# Editing a minibinder against a Pseudobutyrivibrio protein

The target is a soluble ligand binding domain-containing protein from Pseudobutyrivibrio.

Target sequence: MKKLFYLAFCSLFLFSGCSKASYFQSTELVEEVDNESTAKEQVVEDVLPTTIYVQVAGAVKKPDVYELPEGSRVYAAIEAAGGLLESADDNDINQAALLEDGQKLYIFTTDEIKELEAKEEAKEADDGLININKATATELMSLPGIGQSKANQIVAYREANGSFSSIDDIKKVSGIGDGIFNQINSLIKI

Starting binder: GPPREYRLTKKEGDKTYTFYPSRNEARLWVNGKLSLYIIYSRKYFENQSRKKAELLFEKAIEILR

Here is the predicted structure of the unmutated complex.
């Protein structure tokens, strides 16, 4: 009785999936009761999606959208895209991270990283503020009220005590009180 | 001192971008959905700054467009 076999298989399956044997009855089909084919539909509705779509772009050989198994990790997307270009900024990247459906995965080139670093440096120079954790004594002397002696004391302080945690902490340097601080606080950063 | 991780947000029309850069990766959400995952060398972000995070955010939005 095939129809009865379907129903029993569908309802018992939980443990092994391979069924079989889910049964006590041993091996006999007691009756030819026709009731069935409907059971086949239920399983489809409960199945979770098994694949995801990930766009892979940047420094890969074949940028495209890839269909991957759910639970795939970054390395699988890179492999699907034919691997990394030699220009990829791939030193010590985490390829074990999980992918999510509908995301874009982007791999930087080393040149793109260099461009971002250059923009950061230009932006730092262009804001017109003096970084009291990085500035040389000569650069510090451009500040009002800061001559050679005070500039040297600032450098010596941060070398002995570590970087300043706020711009206010520059007042901990000998010779820099509220008067000098009020002149420079809008001209400095950390 | 302040936390070293940054969370940046920007609105453009009906889109809200939320961006989380870290030492070797960054993620961008659009309207609450993860939309972009960027991977880079951790040396770029080893010394995080707000300016690095802001520049990377601008680049991430550009990549997503």
């Amino acid at each position: 009785m095939k129809k009865l076999f379907y129903l029993a298989f569908c309802s018992l399956f939980l443990f092994s999936g391979c069924s079989k044997a889910s049964y006590f009855q041993s091996t006999e089909l007691v009756e030819e009761v026709d009731n069935e084919s409907t059971a086949k539909e239920q399983v489809v509705e409960d199945v979770l999606p098994t694949t995801i779509y990930v766009q892979v772009a940047g420094a890969v050989k074949k940028p495209d959208v890839y269909e991957l198994p759910e639970g795939s990790r970054v390395y699988a997307a890179i492999e699907a895209a034919g691997g990394l270009l030699e220009s990829a900024d791939d030193n010590d990247i985490n390829q074990a991270a999980l992918l999510e459906d509908g995301q874009k995965l982007y791999i930087f080139t080393t040149d793109e990283i260099k461009e971002l670093e250059a923009k950061e440096e230009a932006k730092e120079a262009d804001d017109g503020l003096i970084n009291i954790n990085k500035a040389t004594a000569t650069e510090l002397m451009s500040l009002p009220g800061i001559g050679q002696s005070k500039a040297n004391q600032i450098v010596a302080y941060r070398e002995a005590n570590g970087s300043f945690s706020s711009i206010d902490d520059i007042k901990k340097v000998s010779g820099i009180g509220d008067g000098i601080f009020n002149q420079i606080n809008s001209l400095i950063k950390i | 001192g302040p936390p070293r991780e940054y969370r940046l947000t920007k609105k453009e029309g009906d889109k809200t971008y939320t961006f989380y850069p870290s030492r070797n990766e960054a993620r961008l959400w659009v309207n609450g959905k993860l939309s972009l995952y960027i991977i880079y060398s951790r040396k770029y972000f080893e010394n995080q700054s707000r300016k690095k995070a802001e520049l990377l955010f601008e680049k991430a939005i550009e990549i997503l467009r």

None of these binders has been made or tested, so every structure and outcome here is a prediction.

## Y40E, S41V, K52R and E58G

What follows from Y to E at position 40, S to V at 41, K to R at 52 and E to G at 58? The variant ranks far lower than the start, which remains the working design. Originally, binder loop residues Y40 and S41 touch target F108 and D89, while helical K52 meets target E120. The variant cannot be placed reliably. Losing an aromatic ring or loosening the helix with glycine could be responsible.

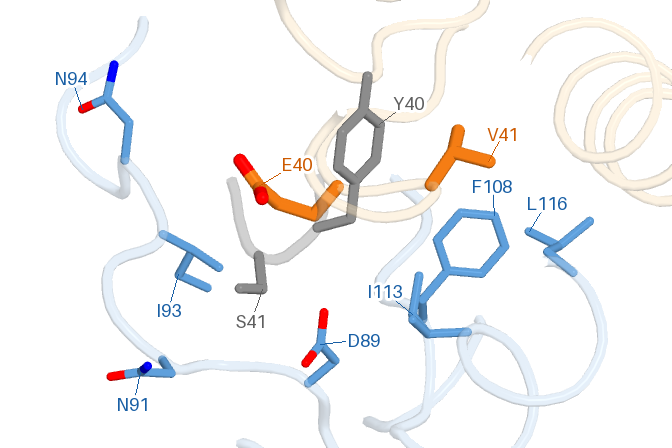
Y40E and S41V overlaid on the earlier pose, with old side chains gray, new ones orange and target residues, including D89 and F108, blue. In every panel, a dashed line is a polar contact in that particular model; a bond that most other predictions lack is treated as absent in the text.

## L36W

How does L to W at position 36 fare? It is strongly disfavored by the calculation. L36, on the binder's fourth strand, rests against target K104. With tryptophan no dependable complex emerges, perhaps because the double ring needs too much room.

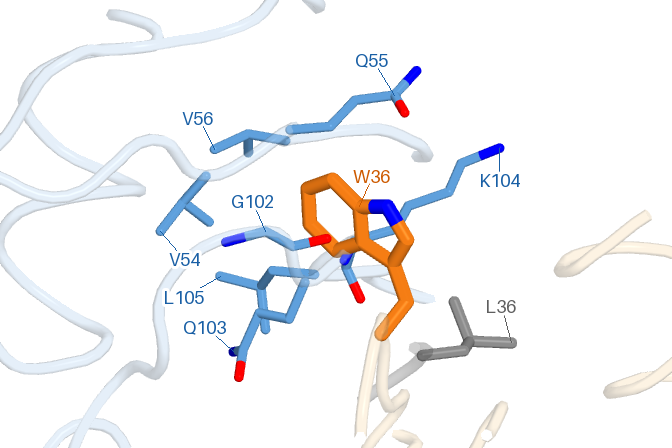
L36W overlaid on the earlier pose near target Q103, K104 and L105.

## S35E and Y37L

What about S to E at position 35 with Y to L at 37? This variant ranks higher and becomes the working design. Both strand positions keep their backbone hydrogen bonds, 35 to target K104 and 37 to target K104 and Y106. Tyrosine touches target V74, A97 and L105, whereas leucine retains only L105.

Elsewhere, binder N24, S41 and R42 gain contacts with target N94, D89 and D92, respectively. The smaller side chain may let the binder settle differently, but neither edit can be credited alone.

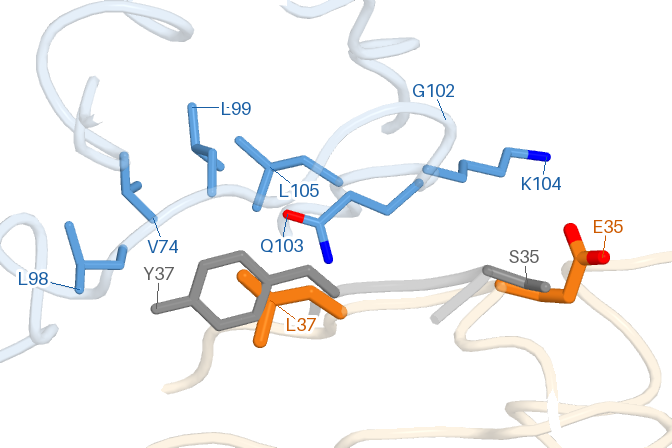
S35E and Y37L beside target V74, K104 and L105.

## I39V

Does I to V at position 39 matter? The rank is about level, so the working design keeps isoleucine. Valine preserves the strand's backbone bond to target Y106 and its contacts with V74 and I93, trading I107 for L105. This hydrophobic target patch seems to tolerate one carbon fewer.

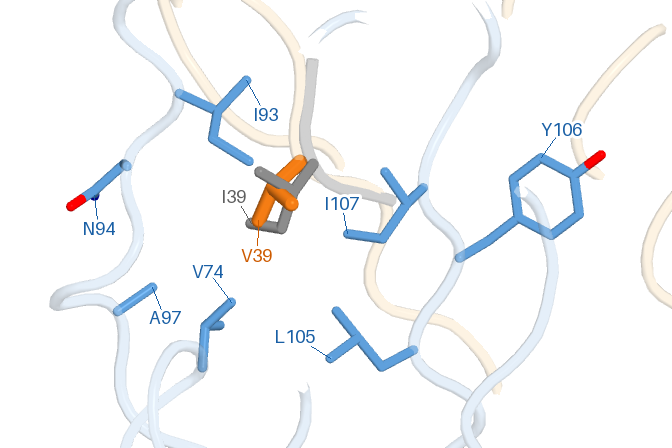
I39V among target V74, I93, L105 and I107.

## L37V and L55F

Where does L to V at position 37 with L to F at 55 land? It ranks far lower, without a convincing pose. In the working design, L37 meets target L105, and helical L55 lies against target K119 and E120. Valine may be too short or phenylalanine too bulky; the pair leaves this open.

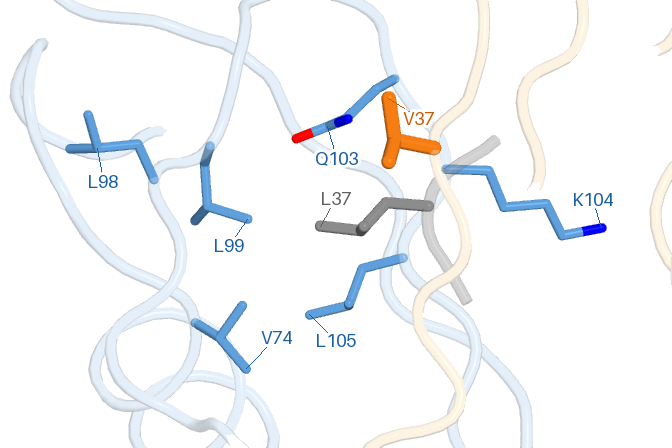
L37V superimposed on the earlier pose near target V74 and L105.

## L37I

And L to I at position 37 alone? The calculation strongly disfavors it and finds no reliable arrangement to replace leucine's contact with target L105. The two side chains are equal in size, which points to shape: isoleucine branches right beside the backbone, where the strands pair.

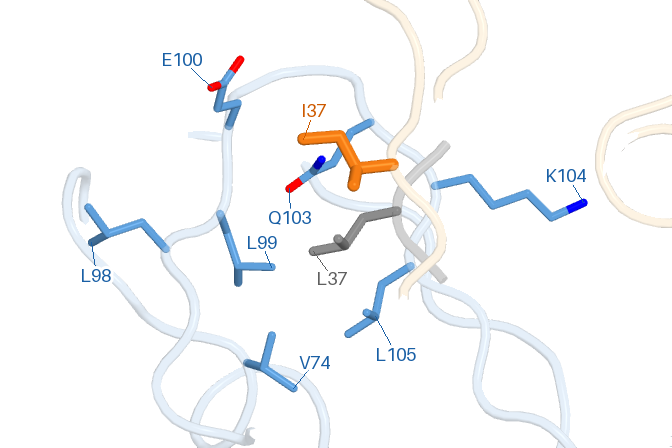
L37I set on the earlier pose beside target Q103, K104 and L105.

## K59N

What does K to N at position 59 do? The variant ranks much lower, and its placement is uncertain. From the binder's helix, K59 lies along target F108 and L116 and forms a salt bridge with E112. Short, neutral asparagine probably supplies neither the reach nor the attraction.

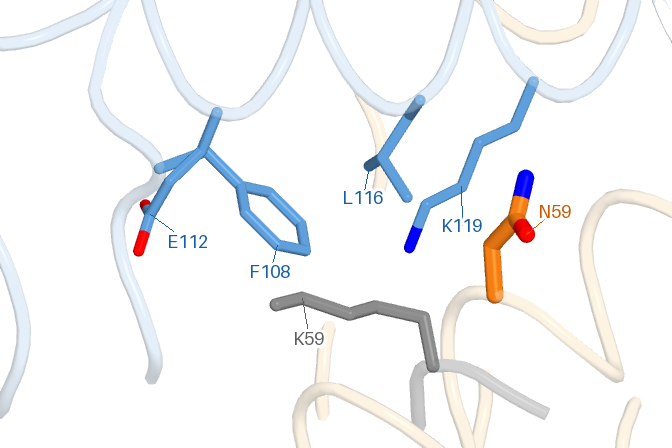
K59N with target F108, E112, L116 and K119.

## K59L

How about K to L at position 59? This too is heavily disfavored, with no trustworthy pose. Leucine could in principle cover target F108 and L116, but cannot pair with the charge on E112. Hydrophobic character alone appears insufficient here.

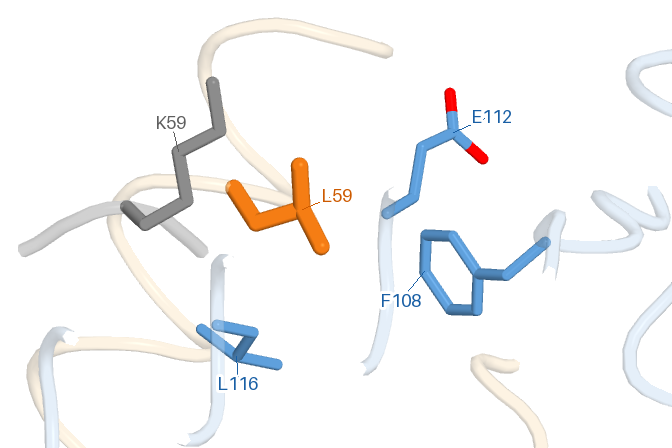
K59L with target F108, E112 and L116.

## I39Y and Y44R

What comes of I to Y at position 39 with Y to R at 44? The pair ranks far lower and yields no clear binding mode. Binder I39 normally nestles among target V74, I93 and I107, while loop residue Y44 covers target I113, L116 and E117. Tyrosine might crowd the first patch, or arginine might cover the second poorly.

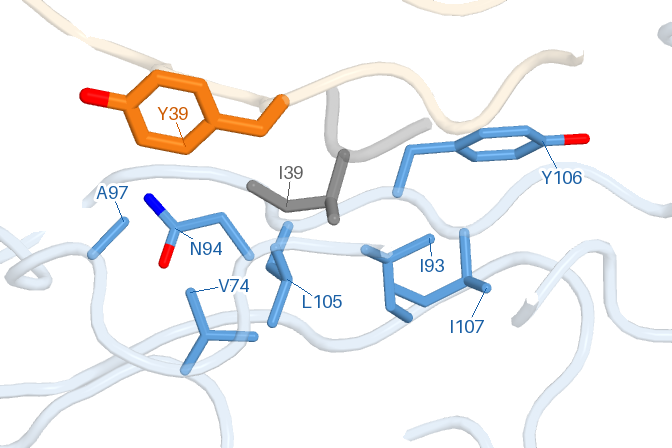
I39Y overlaid on the earlier pose among target V74, I93 and I107.

## L37S

How is L to S at position 37 received? It is strongly disfavored, and the complex is left poorly defined. Small, polar serine presumably cannot replace leucine against target L105. Both residues tolerated here, tyrosine and leucine, offer nonpolar bulk without branching at the first side-chain carbon.

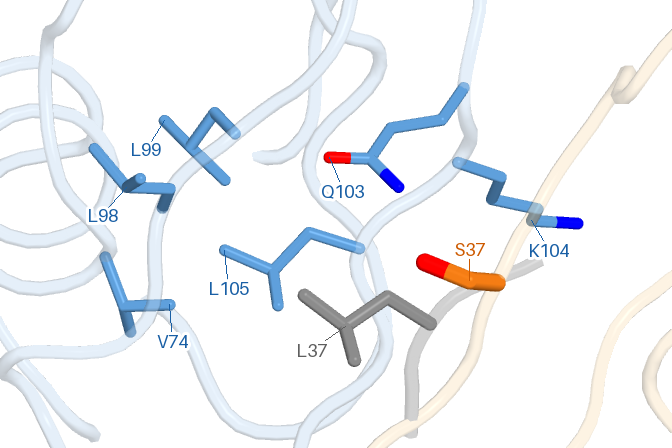
L37S placed on the earlier pose near target L98, L99 and L105.

## E35D and S49E

What happens with E to D at position 35 and S to E at 49? The variant ranks far lower and has no dependable pose. Binder E35 bonds to target K104 through its backbone, and aspartate tends to suit strands poorly. Loop residue S49 only grazes target E120, where a glutamate could meet repulsion. Either explanation is possible.

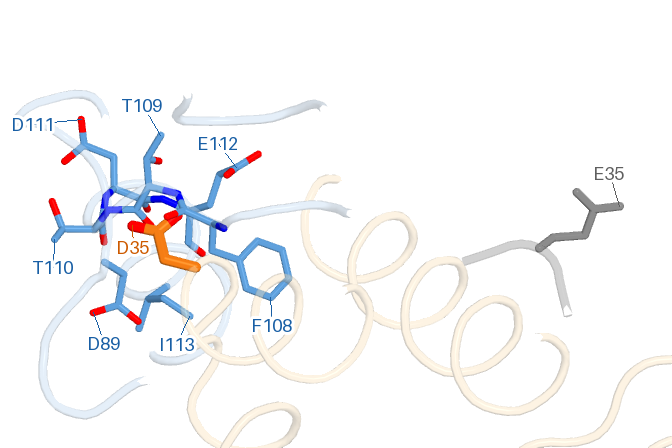
E35D overlaid on the earlier pose, with target D89, F108 and E112 among the residues drawn.

## R4F and I39L

Do R to F at position 4 and I to L at 39 move the ranking? It stays about the same, and neither edit is kept. Loop position 4 has no lasting target contact either way. Binder L39 keeps isoleucine's partners, adding target L105 and a backbone bond to F108. Binder N24 and R42 lose contacts, which may offset those gains.

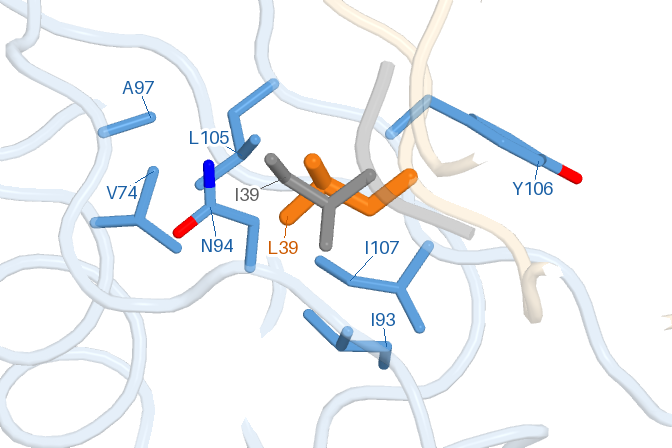
I39L among target V74, I93, L105 and I107.

## L34E, I39P, Y44W and K51R

What of L to E at position 34, I to P at 39, Y to W at 44 and K to R at 51? The calculation favors this variant, and all four edits enter the working design.

On the strand, E34 stays against target E100 despite their like charges and adds a hydrogen bond to Q103. Binder P39, lacking an amide hydrogen, loses the backbone bond to target Y106 and now touches N94, L105 and I107.

Binder W44 keeps tyrosine's contacts and adds a hydrogen bond to target E117. Helical R51 retains the salt bridge to target D127 and also lies along E120, K123 and E124. These additions may outweigh the lost backbone bond, though no single edit is isolated.

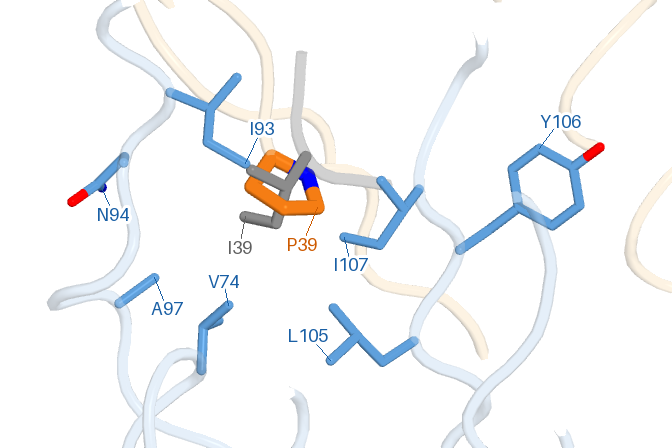
I39P beside target N94, L105, Y106 and I107.

## R42G

What is the effect of R to G at position 42? The variant ranks higher and becomes the working design. This loop arginine now only brushes target D92, and glycine makes no steady contact. Binder P39 gains target V74 and binder R51 forms a salt bridge with target E120, while binder W44 and S49 lose hydrogen bonds and K59 leaves target L116. Glycine may relax the loop, but the contacts do not clearly explain the result.

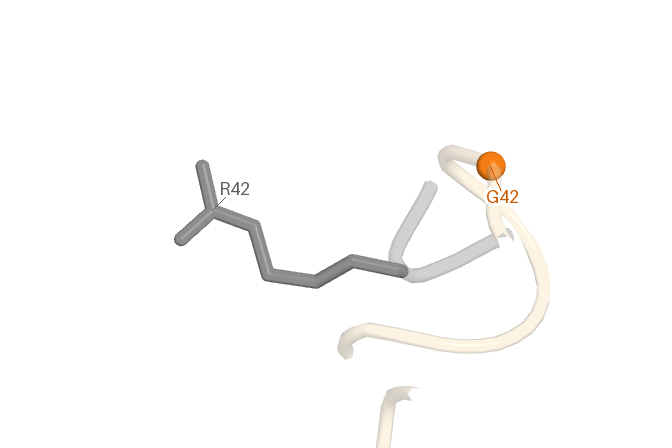
R42G, with the old binder overlaid on the new pose and no target residue near enough to draw.

## L55E

How does L to E at position 55 compare? It ranks lower, so leucine stays. Binder L55 spans target K119, E120 and K123. Glutamate keeps only K123, forming a salt bridge, while binder R51 loses its bridge to target E120. Covering the hydrocarbon stems of these charged residues seems worth more than pairing with one charge.

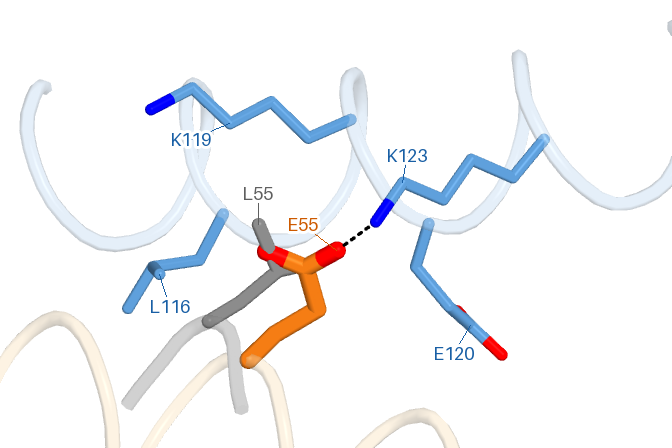
L55E facing target L116, K119, E120 and K123.

## The resulting design and the target's preferences

The best design carries L34E, S35E, Y37L, I39P, R42G, Y44W and K51R. It ranks far higher than the start, with a confidently predicted interface.

Final binder: GPPREYRLTKKEGDKTYTFYPSRNEARLWVNGKEELLIPYSGKWFENQSRRKAELLFEKAIEILR

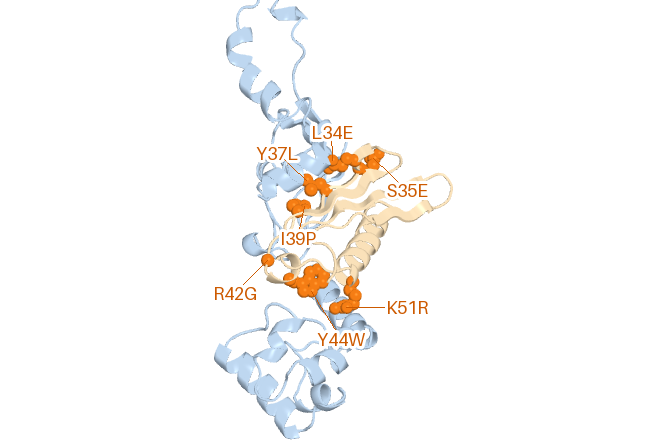
The final complex, with the target pale blue, the binder pale orange and side chains that differ from the start as orange spheres.

So what does this target want? The predictions favor a binder strand whose positions 35 and 37 pair with the backbone of target K104 and Y106. Leucine at 37 suits target L105. Position 39 takes a compact nonpolar residue against target V74 and I93: isoleucine, valine, leucine or, alongside its companion edits, proline.

Against the target's helix, the favored designs place an aromatic ring at binder position 44, a long positive side chain at 51, leucine at 55 and lysine at 59, which reaches target E112. Glycine is preferred to arginine at loop position 42.

The predictions argue against tryptophan at 36, isoleucine or serine at 37, glutamate at 55, and asparagine or leucine at 59. Valine at 37, tyrosine at 39 and arginine at 44 are also suspect, although each appears only with another edit.